# Side-chain preferences at a minibinder interface with a ParE-like toxin

A tryptophan on one of the target's helices lies at the center of the binding site, with tyrosines, several arginines and a strand edge around it. The target is a bacterial ParE-like toxin domain-containing protein, and the binder is a helical miniprotein of 92 residues. All structures and effects described here come from computational prediction rather than measurement.

Target sequence: MKSLTRPSFWRAYATLDPRTREAARRAYRLFAENPAHPSLRFKPLGGYDHVWSVRINEQYRAVDERRGDTIVWVWVGSHNDLDNLFG

Starting binder: SLSDSEKVKLGLSELKEEAKIEVLASLFFHFLDPNVSDKEVSEYMSKIYSKNFDEVLSDMMSRLSKDKKASKKFNKVALEIIKDYLEKEAAQ

Structure prediction before any mutation:
Amino acid sequence: MKSLTRPSFWRAYATLDPRTREAARRAYRLFAENPAHPSLRFKPLGGYDHVWSVRINEQYRAVDERRGDTIVWVWVGSHNDLDNLFG
Amino acid sequence: SLSDSEKVKLGLSELKEEAKIEVLASLFFHFLDPNVSDKEVSEYMSKIYSKNFDEVLSDMMSRLSKDKKASKKFNKVALEIIKDYLEKEAAQ
């Protein structure tokens, strides 16, 4: 499974505090090893066919676009912001 | 015949600037060291967006140079990503 990033992901990543950035990096490592790991809750975002969410921790999520075996990371941020942007 | 690492460097050089940024950021993310510091991530992204493409690519390759298996995987993934971007550019 290949991971790509869009500039929008890095702009959002830059707004996170250091502890949240570290949590995001740990979640990605787990995702790269096993995207089916239960703690990641890797699932389609409601209302979208090709957009998926991944849990970083209680408060934070990452969003990707899935195209076959390619994952394109487009955003990261709080669970509340996710609901406002993609809801 | 070119080595895989030489093919990666040549392939990157053929991409448009915006595509070079996306390819390098994607390679950095894909091969992210789980122990990398927040400072190192910020420095890498700053170099990519400052268009220091050759320096960034060479640094990523250098970090993997002592592990032949990791180097082979890096070059394979990089060539796949570059090919996808070149095909997209040719279709425009």
């Amino acid at each position: 499974m290949k991971s790509l990033t869009r500039p929008s992901f890095w702009r959002a990543y830059a707004t996170l505090d250091p502890r949240t950035r570290e949590a995001a990096r740990r979640a990605y490592r787990l995702f790269a090893e096993n995207p089916a790991h239960p703690s990641l809750r890797f699932k389609p975002l409601g209302g979208y066919d090709h957009v998926w969410s991944v849990r970083i921790n209680e408060q934070y999520r990452a969003v990707d676009e899935r195209r076959g075996d390619t994952i394109v990371w487009v955003w990261v941020g709080s669970h509340n912001d996710l609901d406002n942007l993609f809801g | 015949s070119l080595s895989d690492s030489e093919k990666v460097k040549l392939g990157l050089s053929e991409l448009k600037e915006e595509a070079k940024i996306e390819v390098l950021a994607s390679l950095f993310f894909h091969f992210l060291d789980p122990n990398v510091s927040d400072k190192e991530v910020s420095e890498y992204m700053s170099k990519i967006y400052s268009k220091n493409f050759d320096e960034v690519l060479s640094d990523m390759m250098s970090r993997l140079s002592k592990d032949k298996k990791a180097s082979k995987k890096f070059n394979k993934v990089a060539l796949e990503i570059i090919k996808d971007y070149l095909e997209k550019e040719a279709a425009q």

In the starting design, binder helix 2 sets F29 among target F9, W10, Y28 and W73, while binder S26 and H30 hydrogen-bond to the backbone of the target strand. Acidic binder residues pair with the surrounding positive charges. Each trial makes a substitution in the running best, initially the starting design, and is compared with it.

## Contacts around the aromatic center

In trial 1, P34G is computed to be unfavorable. The binder's loop proline rests against target R29, and with glycine the complex is no longer predicted with confidence. Glycine removes the side chain and frees the backbone, and either effect could unsettle the loop.

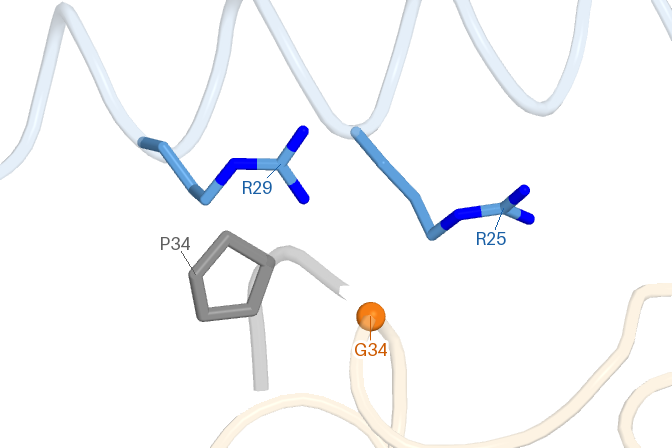
P34G near target R25 and R29, with the old side chain in gray, the new one in orange and target residues in blue. Dashes in these pictures mark polar contacts in a single prediction; some don't hold up in repeat predictions, and the text doesn't count them.

Trial 2, M45V, ranks lower. Methionine extends from binder helix 3 to target W10, whereas the valine variant has no reliable placement. A short, branched side chain probably cannot cover the tryptophan from this position.

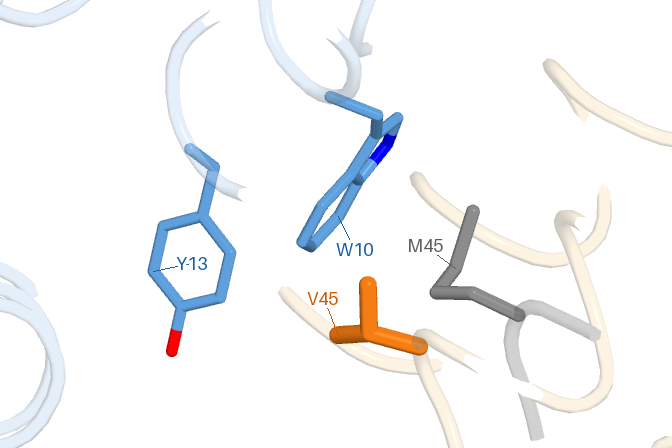
M45V beside target W10 and Y13.

K88M, in trial 3, also ranks lower. The lysine on binder helix 5 lies near target R6, so removing its charge might be expected to relieve repulsion. Instead the modelled complex becomes uncertain, which the contacts do not explain.

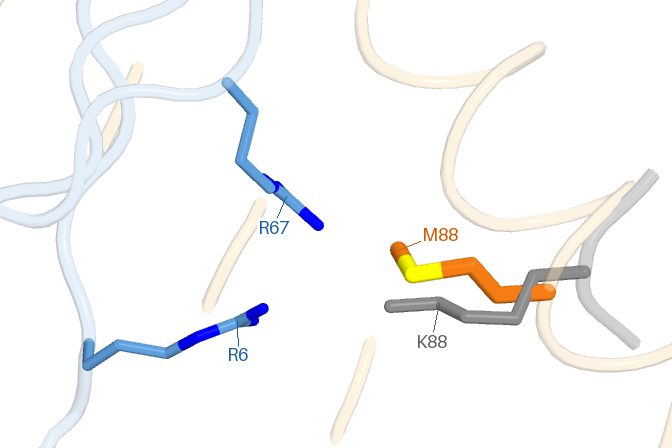
K88M with target R6 and R67.

In trial 4, E22R is computed to be strongly unfavorable. Binder E22, on helix 2, forms a salt bridge with target R6 and lies against P7. The variant cannot be placed reliably, plausibly because arginine turns an attractive charge pair into a repulsive one.

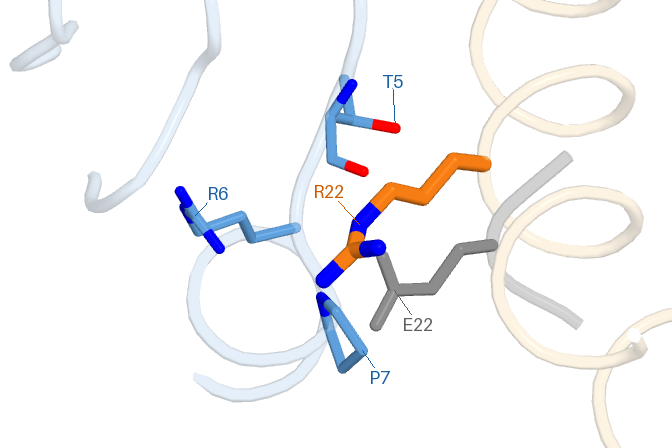
E22R beside target T5, R6 and P7.

Trial 5, E22W, ranks far lower as well, again with an uncertain binding geometry. Tryptophan is neutral, so repulsion cannot account for both results. The likely common cause is loss of the salt bridge to target R6, perhaps compounded by extra bulk.

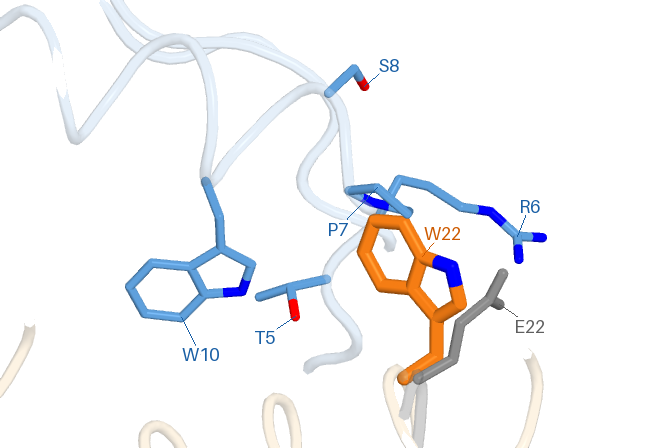
The E22W variant laid onto the earlier design's pose, near target R6, P7 and W10.

E80F, in trial 6, is computed to be strongly unfavorable. The glutamate on binder helix 5 only grazes target K2, yet phenylalanine leaves no dependable model of the complex. Lost attraction to the lysine may contribute, though so light a contact hardly explains the size of the effect.

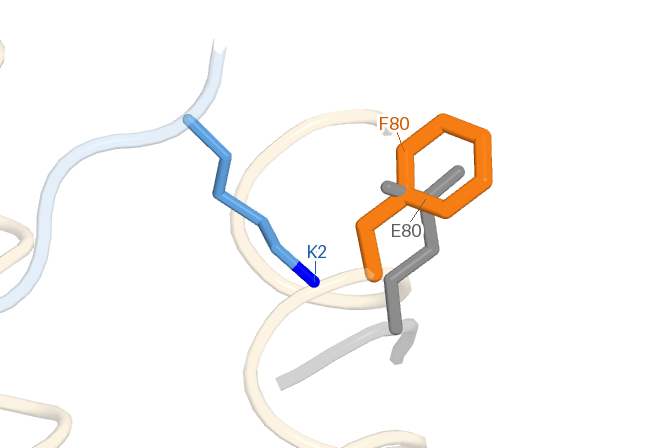
E80F next to target K2.

## The strand edge and the tryptophan's flank

In trial 7, H30Q ranks higher and becomes the running best. Glutamine keeps the hydrogen bond from binder helix 2 to the backbone of target S3 but gives up the histidine's packing against K2. Binder F28 also loses contact with target W10. A flexible amide may meet the strand with better geometry, although no new contact accounts for the gain.

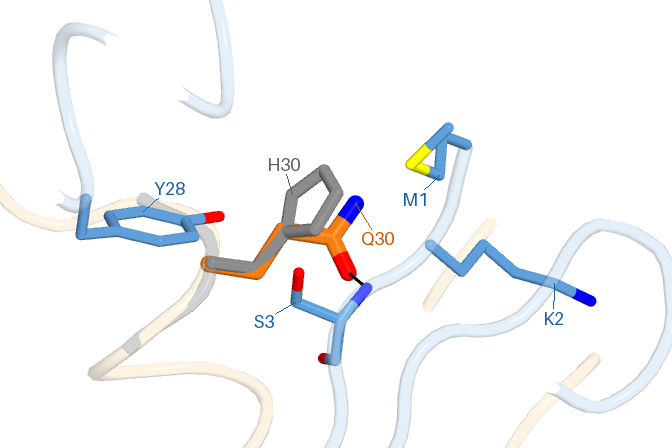
H30Q among target M1, K2, S3 and Y28.

Trial 8, Y49I, ranks far lower than the new running best. The tyrosine on binder helix 3 makes only glancing contact with target P7 and W10, but the isoleucine variant has no trustworthy placement. The tyrosine may therefore support the binder's own structure.

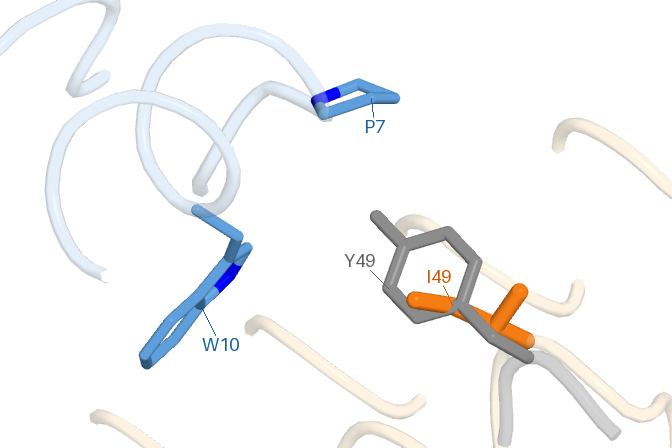
Y49I near target P7 and W10.

Y49F, in trial 9, is likewise computed to be strongly unfavorable, and its position on the target is uncertain. Phenylalanine keeps the ring and lacks only the hydroxyl. Both substitutions thus point to a role for that group, which the faint target contacts do not reveal.

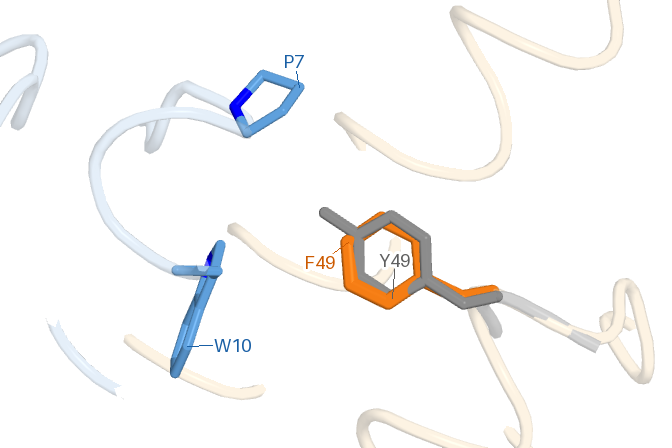
Y49F near target P7 and W10.

## The loop after helix 2

In trial 10, P34A ranks far higher and is carried forward with H30Q. Alanine lies against target R29 as proline does. Elsewhere, binder V77 gains contact with target K2, and binder K88 is no longer close to the like charge of target R67. Alanine may let the loop adjust without the looseness of glycine, although glycine is tested in a different background.

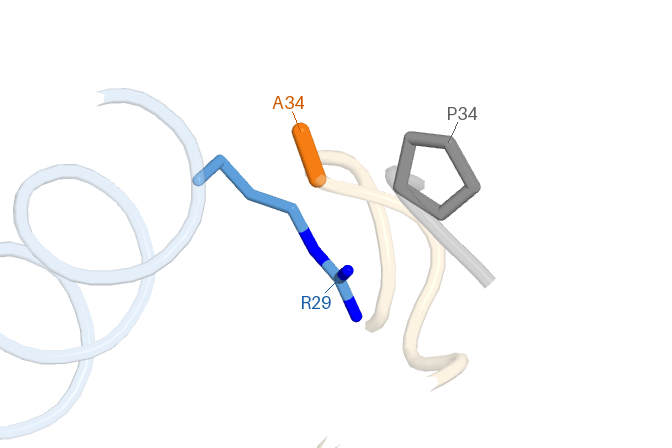
P34A beside target R29.

Trial 11, D33F, is computed to be strongly favorable and joins the running best. The loop aspartate merely brushes target R29, while phenylalanine fits against target W10, Y13, R25 and Y28. Despite the nearby positive charges, this spot appears to prefer a nonpolar group, which can cover aromatic rings and the hydrocarbon part of an arginine.

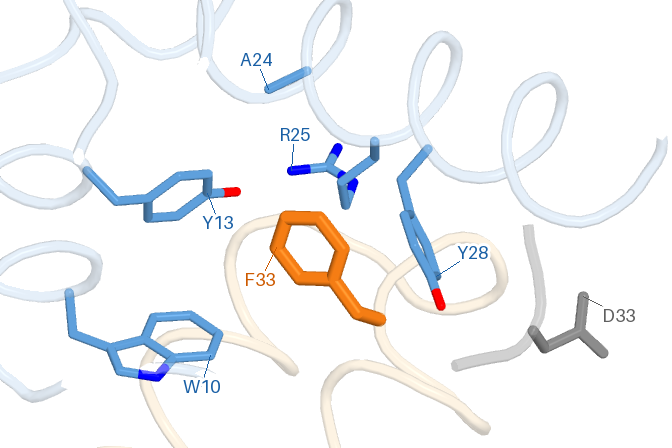
D33F, with the old binder laid onto the new pose, among target W10, Y13, A24, R25 and Y28.

## Polar contacts and packing across the site

In trial 12, Q30S leaves the ranking about the same, and glutamine stays. Serine makes the same hydrogen bond to the backbone of target S3, suggesting that this bond matters more than side-chain length.

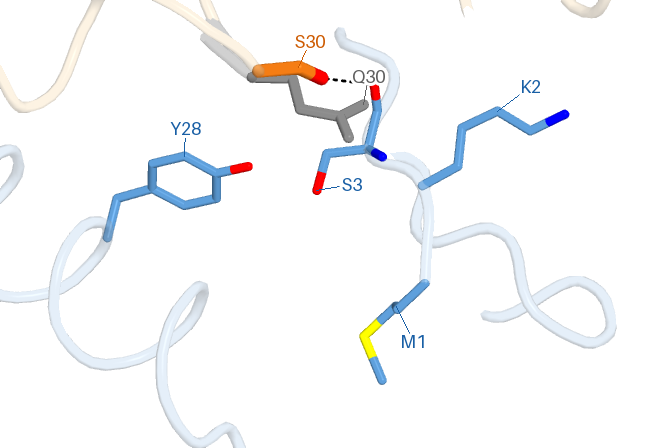
Q30S among target M1, K2, S3 and Y28.

V41E, in trial 13, is computed to be roughly neutral and is not kept. Valine on binder helix 3 touches target Y13. Glutamate preserves that packing, hydrogen-bonds to the tyrosine and forms salt bridges with target R21 and R25, while binder F33 gains contact with target A24. The cost of stripping water from the carboxylate may offset these additions.

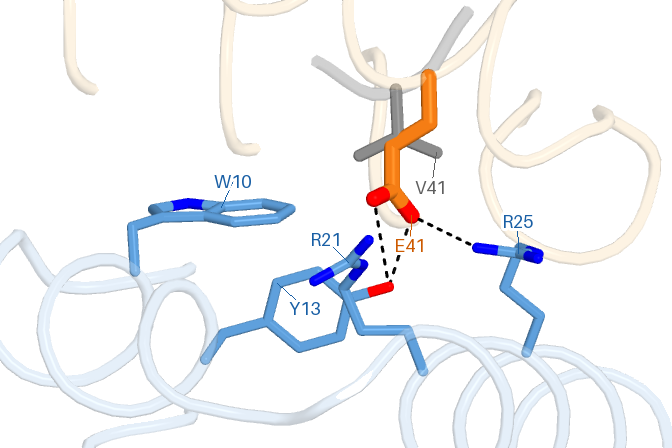
V41E with target W10, Y13, R21 and R25.

Trial 14, D38H, ranks lower. The loop aspartate forms salt bridges with target R21 and R25, whereas histidine only skims target E22 and R25. A new backbone hydrogen bond from binder F33 to target R25 apparently does not make up for the lost charge pairing.

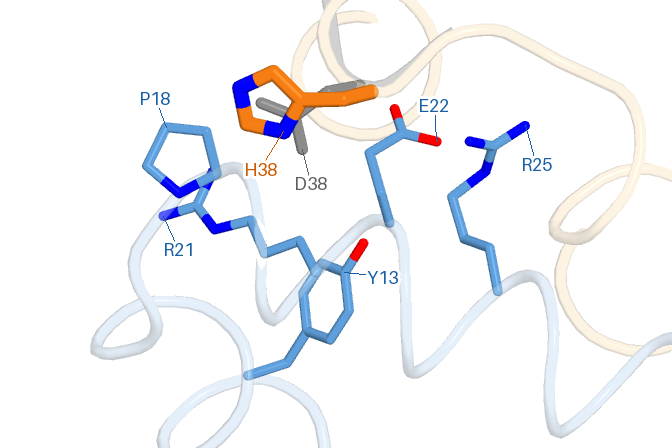
D38H near target Y13, P18, R21, E22 and R25.

In trial 15, F33V ranks about level with the running best, which keeps phenylalanine. Valine retains contact with target R25 and Y28 but not W10 or Y13, and the backbone hydrogen bond from binder V36 to target R25 disappears. The benefit at position 33 may therefore come mainly from replacing aspartate with a nonpolar residue, aromatic or not.

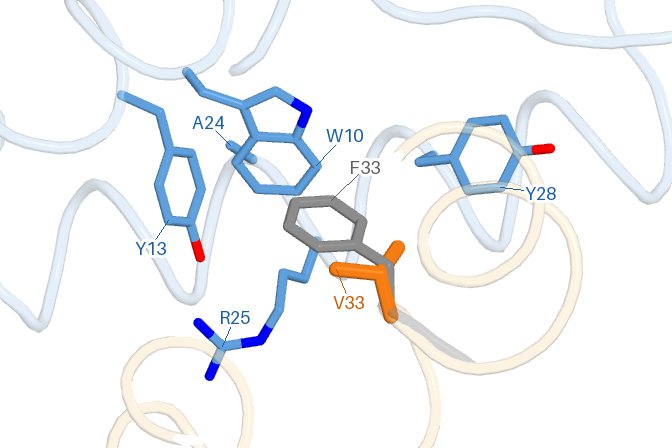
F33V among target W10, Y13, A24, R25 and Y28.

Trial 16, A34S, has little computed effect, so alanine remains. Both side chains rest on target R29, consistent with a preference for a small residue that is less restrictive than proline and less flexible than glycine.

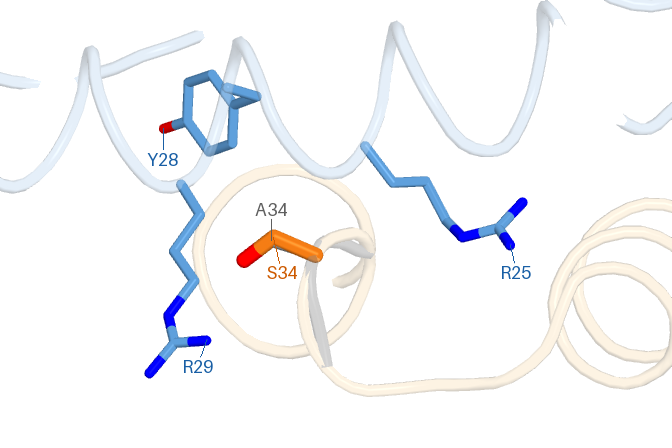
A34S beside target R25, Y28 and R29.

Y85K, in trial 17, ranks about the same and is not carried forward. The tyrosine on binder helix 5 has no persistent target contact. Lysine brings positive charge near target R6, binder K88 approaches target R67, and binder D84 loses its salt bridge with target K2. This edge seems to tolerate poorer charge matching, at least in this background.

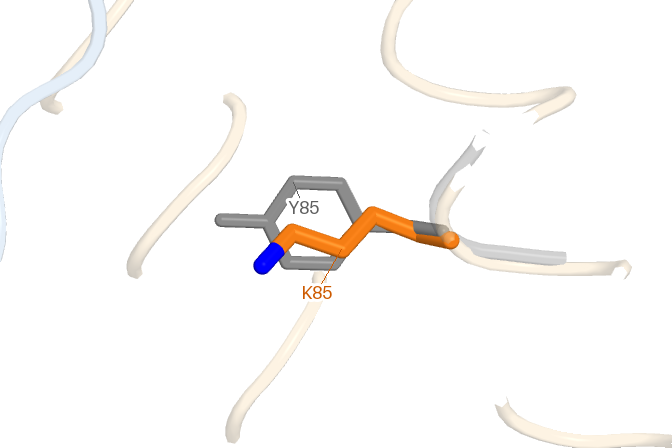
Y85K, with no target residue close enough to be drawn.

In trial 18, A25G is computed to be about neutral, and alanine is retained. Its methyl group on binder helix 2 meets target W10, whereas glycine scarcely reaches T5 or W10. Other binder residues around the tryptophan may make this small contact dispensable.

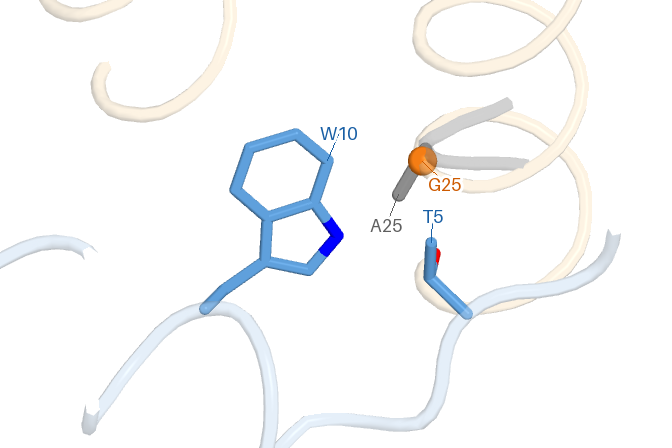
A25G beside target T5 and W10.

## The interface as a whole

The best design overall is H30Q+D33F+P34A, which ranks far higher than the starting design and has a confidently predicted interface.

Final binder: SLSDSEKVKLGLSELKEEAKIEVLASLFFQFLFANVSDKEVSEYMSKIYSKNFDEVLSDMMSRLSKDKKASKKFNKVALEIIKDYLEKEAAQ

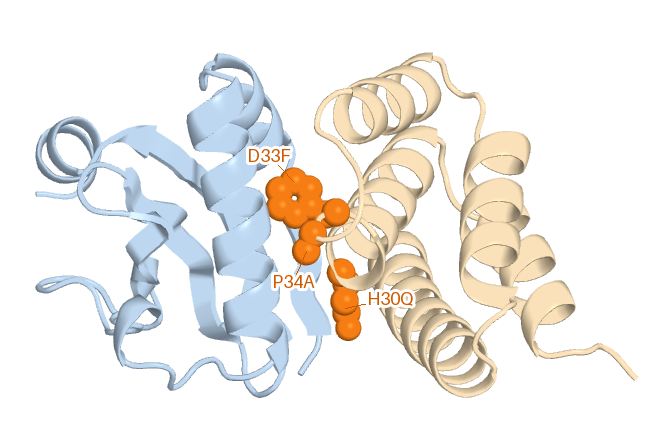
The final complex, with the target in pale blue, the binder in pale orange and side chains that differ from the start as orange spheres.

The predictions favor a binder that covers target W10 and its aromatic neighbors with nonpolar side chains. Binder F29 is central in the model, though never varied, and is joined by A25, F28, F33 and M45. Position 33 accepts phenylalanine or valine, position 45 prefers methionine to valine, and position 34 does best with alanine or serine against target R29. Along the target strand, binder S26 and a glutamine or serine at position 30 supply hydrogen bonds to the backbone.

Around this center, the predictions favor acidic residues at specific sites: binder E22 facing target R6, D38 facing R21 and R25, and E80, which forms a salt bridge with K2 in the final model. Further charge pairing from binder position 41 brings no computed gain. The substitutions to avoid are those that remove the acids at binder positions 22, 38 and 80, along with glycine at 34, methionine at 88 and replacement of Y49, even by phenylalanine.